User: What surface does this nanobody cover on its target, an SRPBCC domain-containing protein from Oscillatoriales?

Target: MTSLYTDIEINVPKQKVWQILFHKQQWKYWNTFLFDCDSTLRFEQGKEVFLSLRRLPNEEETEFEPLVTQVQPGVCLSWVSSIPGFRSECVFDLQEIGVGRTKYVHKHSYSGMLSRVFLPFIREDELRGIKRMAWELKRYAEGF

Starting nanobody: EVQLVESGGGLVQAGGSLRLSCVASGITLSGIYQAWYRQPPGNERDWVATIEGFYRKYADSVKGRFTVSRDNAKNTLYLQMNSLEPEDTATYYCWDYFNKIWGQGTLVTVSS

Predicted structure:
């Protein structure tokens, strides 16, 4: 199993970070990694959403339809995507680490026999996108 | 023998739809990269769409009109083409990125 991980401190309360993250219809105003492709779909456990990503800022959008696995307001949002032999899990986690200070964690975990074939093509660029989103969320949440 | 065979091309009026198929033999399509390319008459091959496991990418010229998909049980890659325009006229090829093989092509003609 391979994991991609980033964390960052965001100097606002976790409920504010959660609202910005959870409101996928507004991602287009701050997020250059993840985009909402269907505003009529909501993050609900057991339901799919339609999203796209750009691992690098000037790449073509890459569409996918992940299945939401967890919605814990102010705490955790997660989803999975899979085909036979390849599974990806995305987890966003928020932790209060002080008054008005939030630790934002974004992790992708990959598994299955075919991950060894697939990951060499996406791994480094996906990590760059994950880190870029974390900084964009911080800037937007803090008002910069 | 590893082989990709396209089918489903033909003549269609502008605004119409076609569904192309690419059947693979000697390889399994699940878990590998495949793409559709097209070659307009007298021109070079252009990228159209890519399927990357559960991810899909499209060229700007076809985004919103074309959908790539895969049926792993049938070892078949599909291209659903809607709202066809005369500029979509081309021979369409499937490409397997891992094995670096092309199909034979299927001709799509869109008349005005």
């Amino acid at each position: 199993m391979t994991s991609l991980y980033t964390d960052i401190e965001i100097n606002v309360p976790k409920q504010k970070v959660w609202q910005i993250l959870f409101h996928k219809q507004q991602w287009k105003y701050w997020n250059t990694f993840l985009f909402d492709c269907d505003s009529t779909l909501r993050f609900e456990q057991g339901k799919e959403v339609f999203l796209s990503l750009r691992r690098l800022p000037n790449e073509e959008e890459t569409e996918f339809e992940p299945l939401v696995t967890q919605v814990q307001p102010g705490v955790c949002l997660s989803w999975v995507s899979s085909i036979p032999g390849f599974r990806s899990e995305c987890v966003f986690d928020l932790q209060e680490i002080g008054v008005g200070r939030t630790k934002y964690v974004h992790k992708h975990s990959y598994s299955g026999m075919l991950s060894r074939v697939f990951l060499p093509f996406i791994r480094e660029d996906e990590l760059r996108g994950i880190k870029r989103m974390a900084w964009e969320l911080k800037r937007y949440a803090e008002g910069f | 023998e590893v082989q990709l065979v396209e089918s489903g091309g033909g003549l269609v009026q502008a605004g119409g739809s076609l569904r192309l198929s690419c059947v693979a033999s000697g390889i399994t399509l699940s878990g590998i990269y495949q793409a559709w390319y097209r070659q307009p008459p007298g021109n070079e091959r252009d990228w159209v769409a890519t399927i990357e496991g559960f991810y899909r990418k499209y060229a700007d010229s076809v985004k919103g009109r074309f959908t790539v998909s895969r049926d792993n049980a049938k070892n078949t890659l599909y291209l659903q083409m809607n709202s066809l325009e005369p500029e979509d006229t081309a021979t369409y090829y499937c490409w397997d990125y891992f094995n670096k093989i092309w199909g034979q092509g299927t001709l799509v003609t869109v008349s005005s």

Reply: It covers a largely hydrophobic patch of strands and helix, including target Phe64, Phe86, Val117, Phe118 and Phe121, next to an acidic loop bearing Glu60 and Glu61. Numbering runs sequentially along each chain, with no antibody scheme. The structures, and whether a mutation helps, hurts or preserves binding, are all computed rather than measured.

User: Is the nanobody with p.Tyr33Trp and p.Gly53Tyr a stronger binder?

Reply: No, it is predicted to be far weaker. Binder Tyr33 in CDR1 rests against target Phe118 and Phe121, while binder Gly53 in CDR2 just grazes target Ile83 and Phe118. Two larger side chains may crowd this shared patch, but the variant has no reliable placement to confirm that. The start remains the incumbent, the best design so far and the basis for each new round.

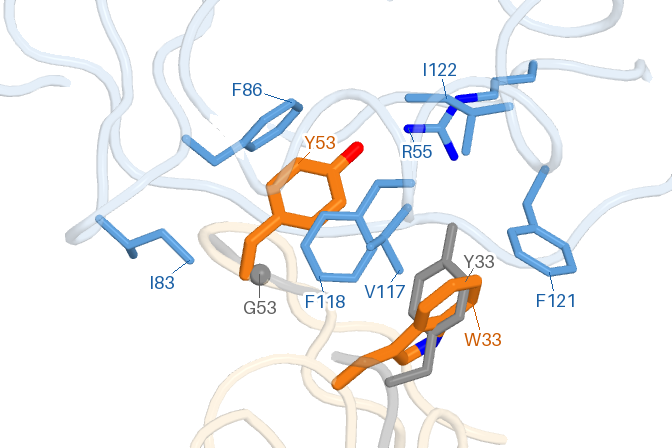
Mutations p.Tyr33Trp and p.Gly53Tyr near target Ile83, Phe118 and Phe121, with old side chains gray, new ones orange and target residues blue. Only one of the repeated predictions is pictured each time, with dashes for its possible hydrogen bonds; the text counts only contacts that most of the models share.

User: What happens to binding with p.Ser30Tyr, p.Tyr33Asn and p.Tyr97Phe?

Reply: It is predicted to go down, with no dependable binding mode. In the incumbent, binder Ser30 in CDR1 brushes target Leu114, and binder Tyr97 in CDR3 has no consistent partner. A small, polar asparagine at 33 may suit target Phe118 and Phe121 poorly, though the three effects cannot be separated.

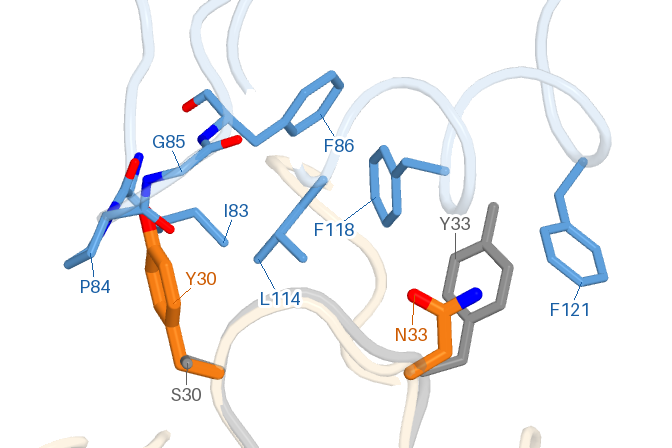
Mutations p.Tyr33Asn and p.Ser30Tyr, overlaid on the earlier pose, near target Leu114, Phe118 and Phe121.

User: Suppose someone swaps in p.Phe54Met. Is that an upgrade?

Reply: No, a large predicted downgrade. Binder Phe54 in CDR2 lies against target Ser81, Ser82, Phe86 and Ser88. Flexible methionine may not replace that flat ring in this setting, but where it would sit is uncertain.

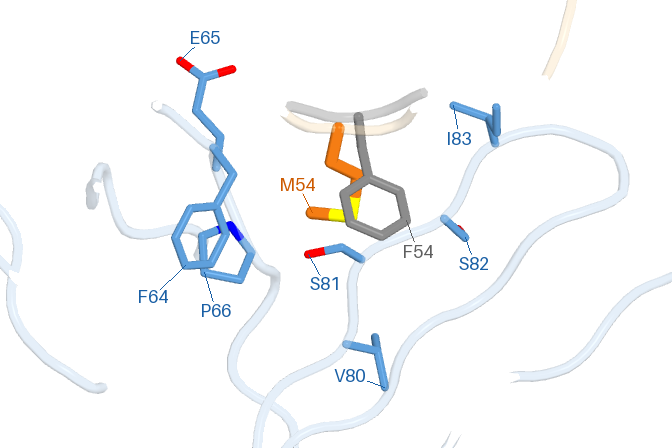
Mutation p.Phe54Met, overlaid on the earlier pose, near target Ser81, Ser82 and Ile83.

User: What would you expect from p.Arg56Asn?

Reply: Expect much weaker binding. Binder Arg56 in CDR2 forms a backbone-to-backbone hydrogen bond with target Glu63. Asparagine could make that bond too, yet the variant has no convincing placement. Losing positive charge beside an acidic stretch is one possible reason.

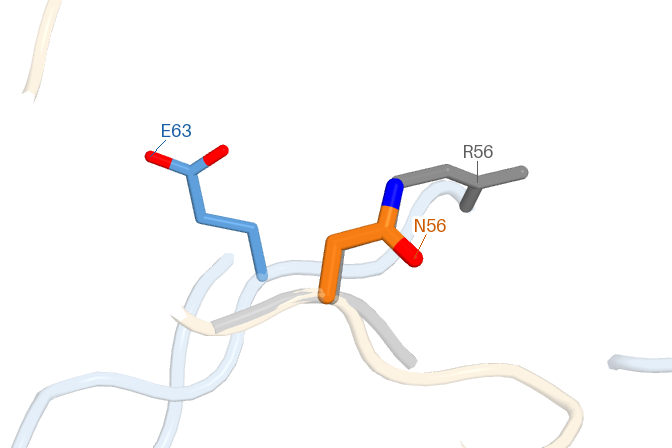
Mutation p.Arg56Asn, overlaid on the earlier pose, beside target Glu63.

User: What happens when the binder carries p.Gly53Ile?

Reply: Predicted binding deteriorates sharply. Glycine makes only glancing contact with target Ile83 and Phe118, which look like good partners for isoleucine, but no clear complex emerges. The branched side chain may not fit among its present binder neighbours.

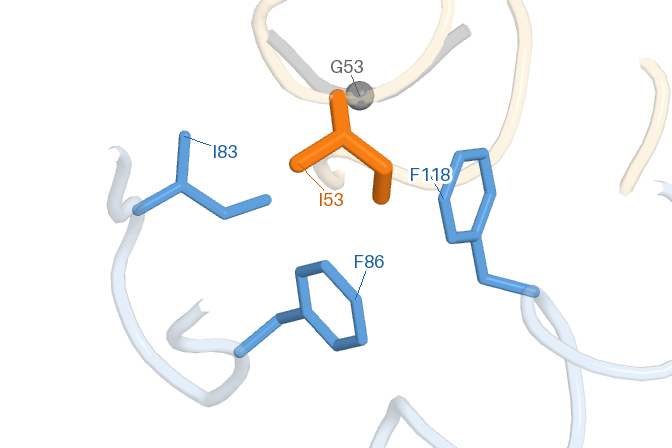
Mutation p.Gly53Ile near target Ile83, Phe86 and Phe118.

User: Is the variant with p.Tyr33His, p.Phe54Leu and p.Tyr55Val stronger?

Reply: No, it is modelled as far weaker, and its position is unresolved. Binder Tyr55 in CDR2 ordinarily meets target Leu53, Thr62 and Phe64. Shrinking it along with the rings at binder 33 and 54 plausibly sacrifices packing on both the strands and the helix.

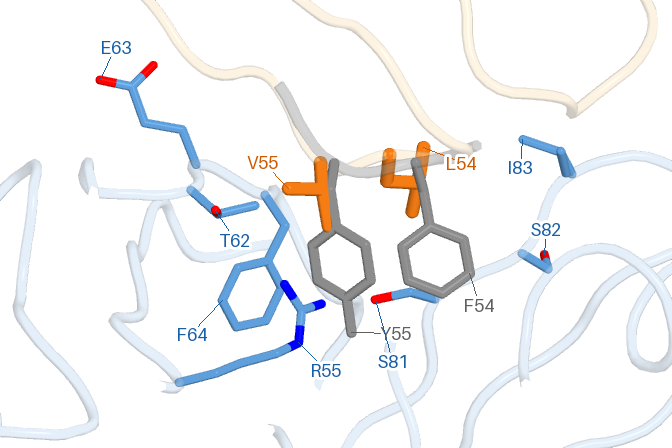
Mutations p.Phe54Leu and p.Tyr55Val, overlaid on the earlier pose, near target Thr62, Phe64, Ser81 and Ser82.

User: What happens to binding in the p.Arg56Ser variant?

Reply: It goes down steeply in the prediction, again without a trustworthy placement. Serine, like asparagine, retains the backbone atoms that bond to target Glu63. The two results suggest that arginine's length or charge matters beyond that bond.

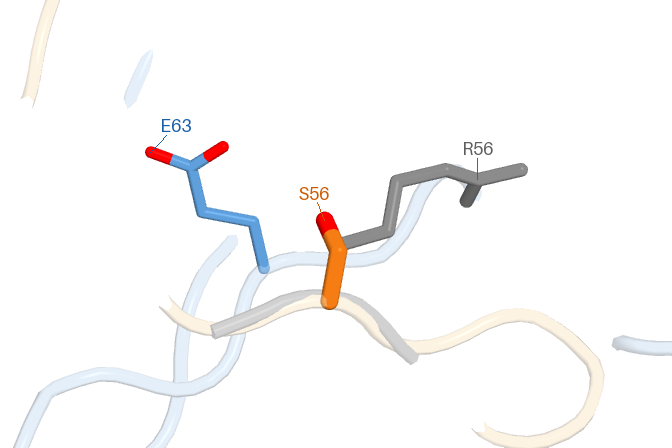
Mutation p.Arg56Ser, overlaid on the earlier pose, beside target Glu63.

User: Would swapping in p.Phe54Tyr and p.Tyr55Leu be an upgrade?

Reply: No, a large computed downgrade. One mutation adds a hydroxyl to the ring near target Ser81 and Ser88, and the other removes the ring against target Thr62 and Phe64. Either could disturb the fit, and the new contacts are too uncertain to say which.

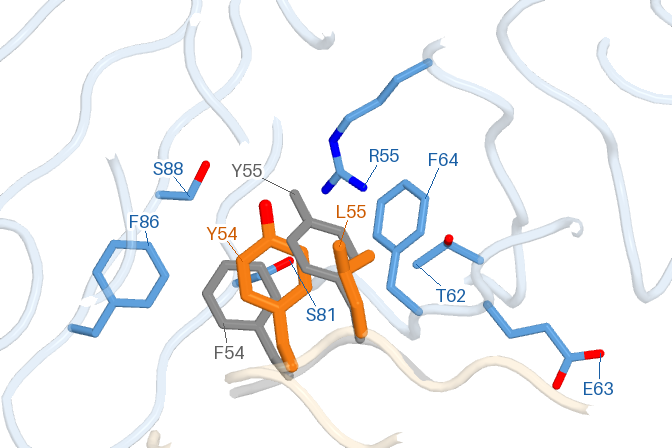
Mutations p.Phe54Tyr and p.Tyr55Leu, overlaid on the earlier pose, near target Thr62, Phe64, Phe86 and Ser88.

User: What would you expect from p.Gly31Ala, p.Phe54Leu and p.Tyr55Ile?

Reply: Expect far weaker binding, with no settled arrangement. Binder Gly31 in CDR1 skims target Ile83, Leu114 and Phe118. The added methyl could alter that loop, or the aliphatic replacements at 54 and 55 could cover the target's strands less well than rings do.

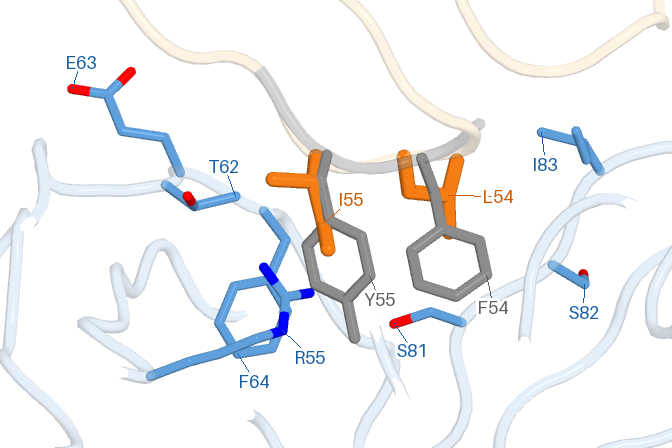
Mutations p.Phe54Leu and p.Tyr55Ile, overlaid on the earlier pose, near target Thr62, Phe64, Ser81 and Ser82.

User: What happens when the binder carries p.Tyr33Leu and p.Lys57Arg?

Reply: Predicted binding improves, and this becomes the incumbent. Binder Leu33 keeps target Phe121 but gives up Phe118, while binder Ile32 gains target Phe86, Leu114 and Phe118. Perhaps the smaller leucine lets CDR1 settle differently.

In CDR2, binder Arg57 retains lysine's packing against target Thr62, adds a hydrogen bond to it and reaches target Glu60. Its guanidinium group offers more hydrogen-bond donors, although it also approaches the like-charged target Arg55. Neither mutation can be credited alone.

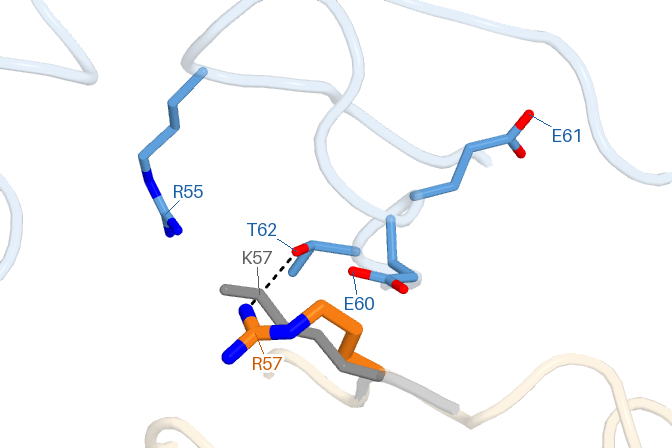
Mutation p.Lys57Arg near target Arg55, Glu60, Glu61 and Thr62.

User: Does p.Phe54Met make this incumbent a stronger binder?

Reply: No, it is again predicted to be far weaker. Binder Phe54 still sits against target Ser81, Ser82, Phe86 and Ser88, and methionine leaves the complex poorly defined. The ring appears to matter in this background too.

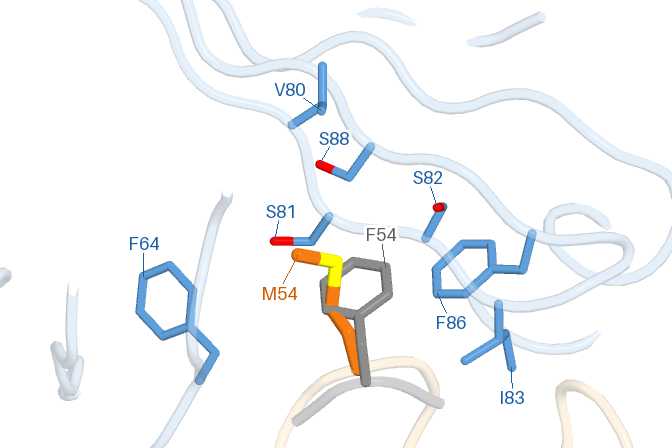
Mutation p.Phe54Met, overlaid on the earlier pose, near target Ser81, Ser82, Phe86 and Ser88.

User: What happens to binding with p.Gly53Ile, p.Phe54Met and p.Tyr97Lys together?

Reply: It is predicted to go up, and all three mutations join the incumbent. Where glycine hardly reaches target Ile83 and Phe86, binder Ile53 nestles against both, plus Leu114 and Phe118. Binder Met54 keeps target Ser81, Ser82 and Phe86 but loses Ser88. Binder Tyr55 gains target Phe86, while binder Ile32 loses target Phe86 and Phe118, and binder Leu33 loses target Phe121.

Isoleucine and methionine each fare badly as lone mutations, so flexible Met54 may be making room for Ile53. That is only an inference: the lone isoleucine round lacks Leu33 and Arg57, and Lys97 could contribute even though, like the tyrosine it replaces, it has no stable target contact.

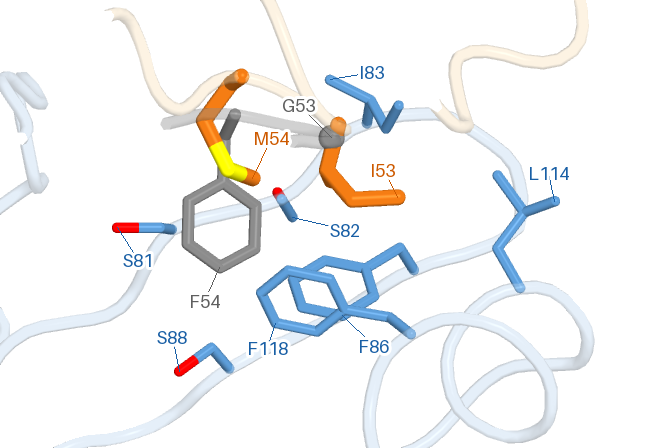
Mutations p.Phe54Met and p.Gly53Ile near target Ser81, Ile83, Phe86, Leu114 and Phe118.

User: Suppose someone swaps in p.Gly31Leu and p.Ile53Leu. Is that an upgrade?

Reply: No, the prediction is more of a wash, so the incumbent stays. Binder Leu53 meets the same four target residues as isoleucine, suggesting that either aliphatic shape fits. Binder position 31 trades a faint touch on target Ile83 for packing against Leu114, with no net gain for the pair.

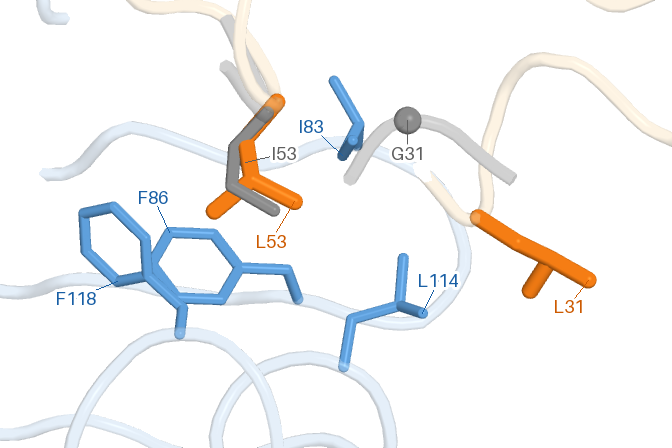
Mutations p.Ile53Leu and p.Gly31Leu near target Ile83, Phe86, Leu114 and Phe118.

User: What would you expect from p.Ile32Met, p.Ile53Tyr and p.Arg56His?

Reply: Expect much weaker binding, without a reliable placement. In the incumbent, binder Ile32 contacts target Val117, and binder Arg56 has a salt bridge to target Glu65 besides its backbone bond. Mostly neutral histidine would probably lose that bridge, and tyrosine may overfill the hydrophobic site around binder 53, but no single cause is isolated.

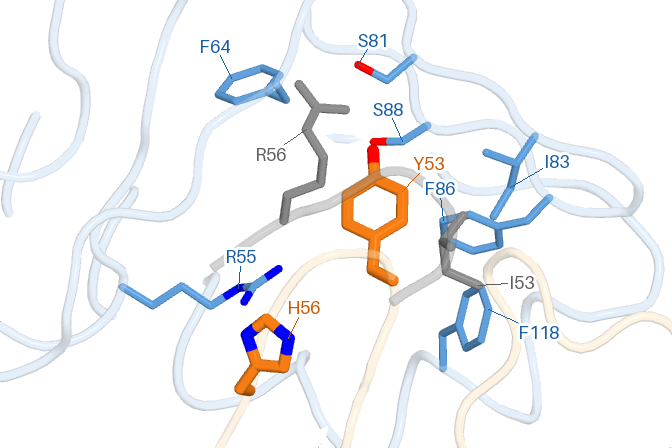
Mutations p.Ile53Tyr and p.Arg56His near target Phe64, Ile83, Phe86 and Phe118.

User: What happens when the binder carries p.Ser30Phe and p.Tyr58Glu?

Reply: Modelled binding deteriorates greatly. Binder Tyr58 in CDR2 leans on target Glu63, so glutamate could replace packing with repulsion. Phenylalanine also adds bulk where binder Ser30 only brushes target Leu114. With the variant's position uncertain, both explanations are tentative.

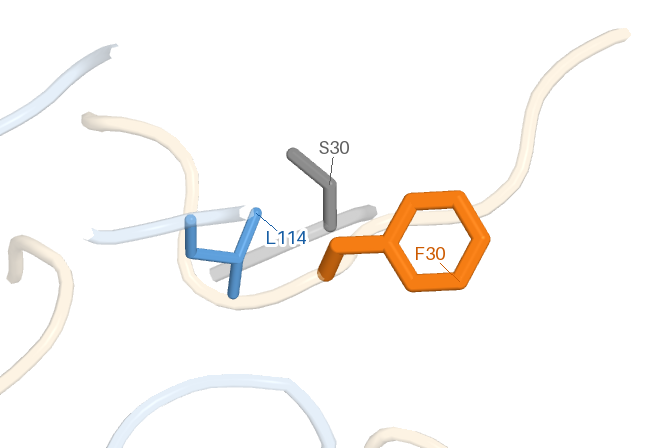
Mutation p.Ser30Phe, overlaid on the earlier pose, beside target Leu114.

User: Is the p.Gln34Val variant a stronger binder?

Reply: Yes, it is predicted to be stronger and becomes the incumbent. Neither glutamine nor valine at this CDR1 position has a lasting target contact. However, binder Leu29 gains target Val117, and binder Leu33 gains target Val117 and Phe121. Valine favors strand conformations and may act indirectly, positioning the loop against the helix.

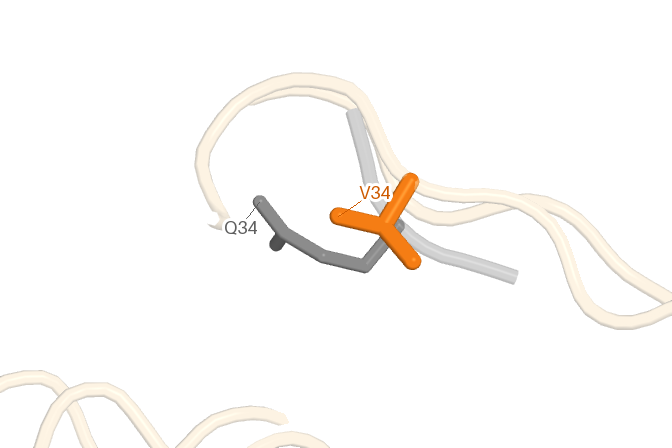
Mutation p.Gln34Val, with no target residue close enough to be drawn.

User: Which design comes out best overall?

Reply: The one carrying p.Tyr33Leu, p.Gln34Val, p.Gly53Ile, p.Phe54Met, p.Lys57Arg and p.Tyr97Lys, which is predicted to bind far better than the start.

Its sequence: EVQLVESGGGLVQAGGSLRLSCVASGITLSGILVAWYRQPPGNERDWVATIEIMYRRYADSVKGRFTVSRDNAKNTLYLQMNSLEPEDTATYYCWDKFNKIWGQGTLVTVSS

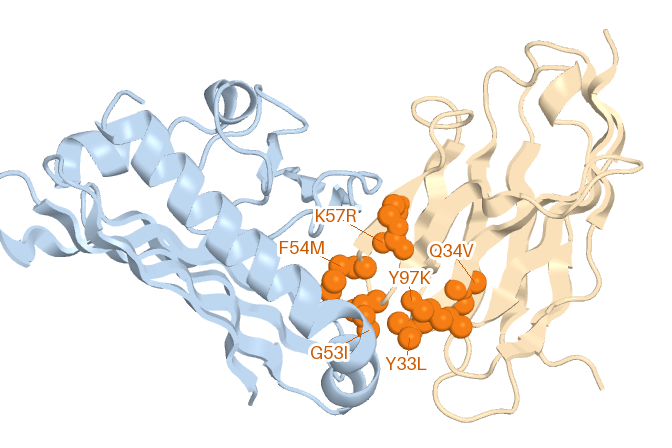
The whole final complex, with the target pale blue, the binder pale orange and side chains that differ from the start as orange spheres.

User: What does this target want from a binder?

Reply: The predictions favor a hydrophobic CDR2 centre. Isoleucine, or probably leucine, at binder 53 covers target Ile83, Phe86 and Phe118, together with binder Met54 against target Ser81 through Ile83. Binder Tyr55 spans target Thr62, Phe64, Phe86 and Phe118. Arginines suit the polar edge: binder Arg56 bonds to the backbone of target Glu63 and pairs with Glu65, while binder Arg57 hydrogen-bonds to target Thr62.

On the helix, they favor aliphatic binder Leu29, Ile32 and Leu33 against target Leu114, Val117 and Phe121, apparently supported by binder Val34. In the final complex, binder Lys97 and Phe98 also reach target Phe121 and Val117, respectively.

They disfavor short polar replacements for binder Arg56. Variants with tyrosine at binder 53, an aliphatic residue at 55 or glutamate at 58 also fare poorly, though always alongside other mutations. Above all, the predictions favor choosing binder 53 and 54 together with their neighbours, since mutations that hurt alone can belong to a better combination.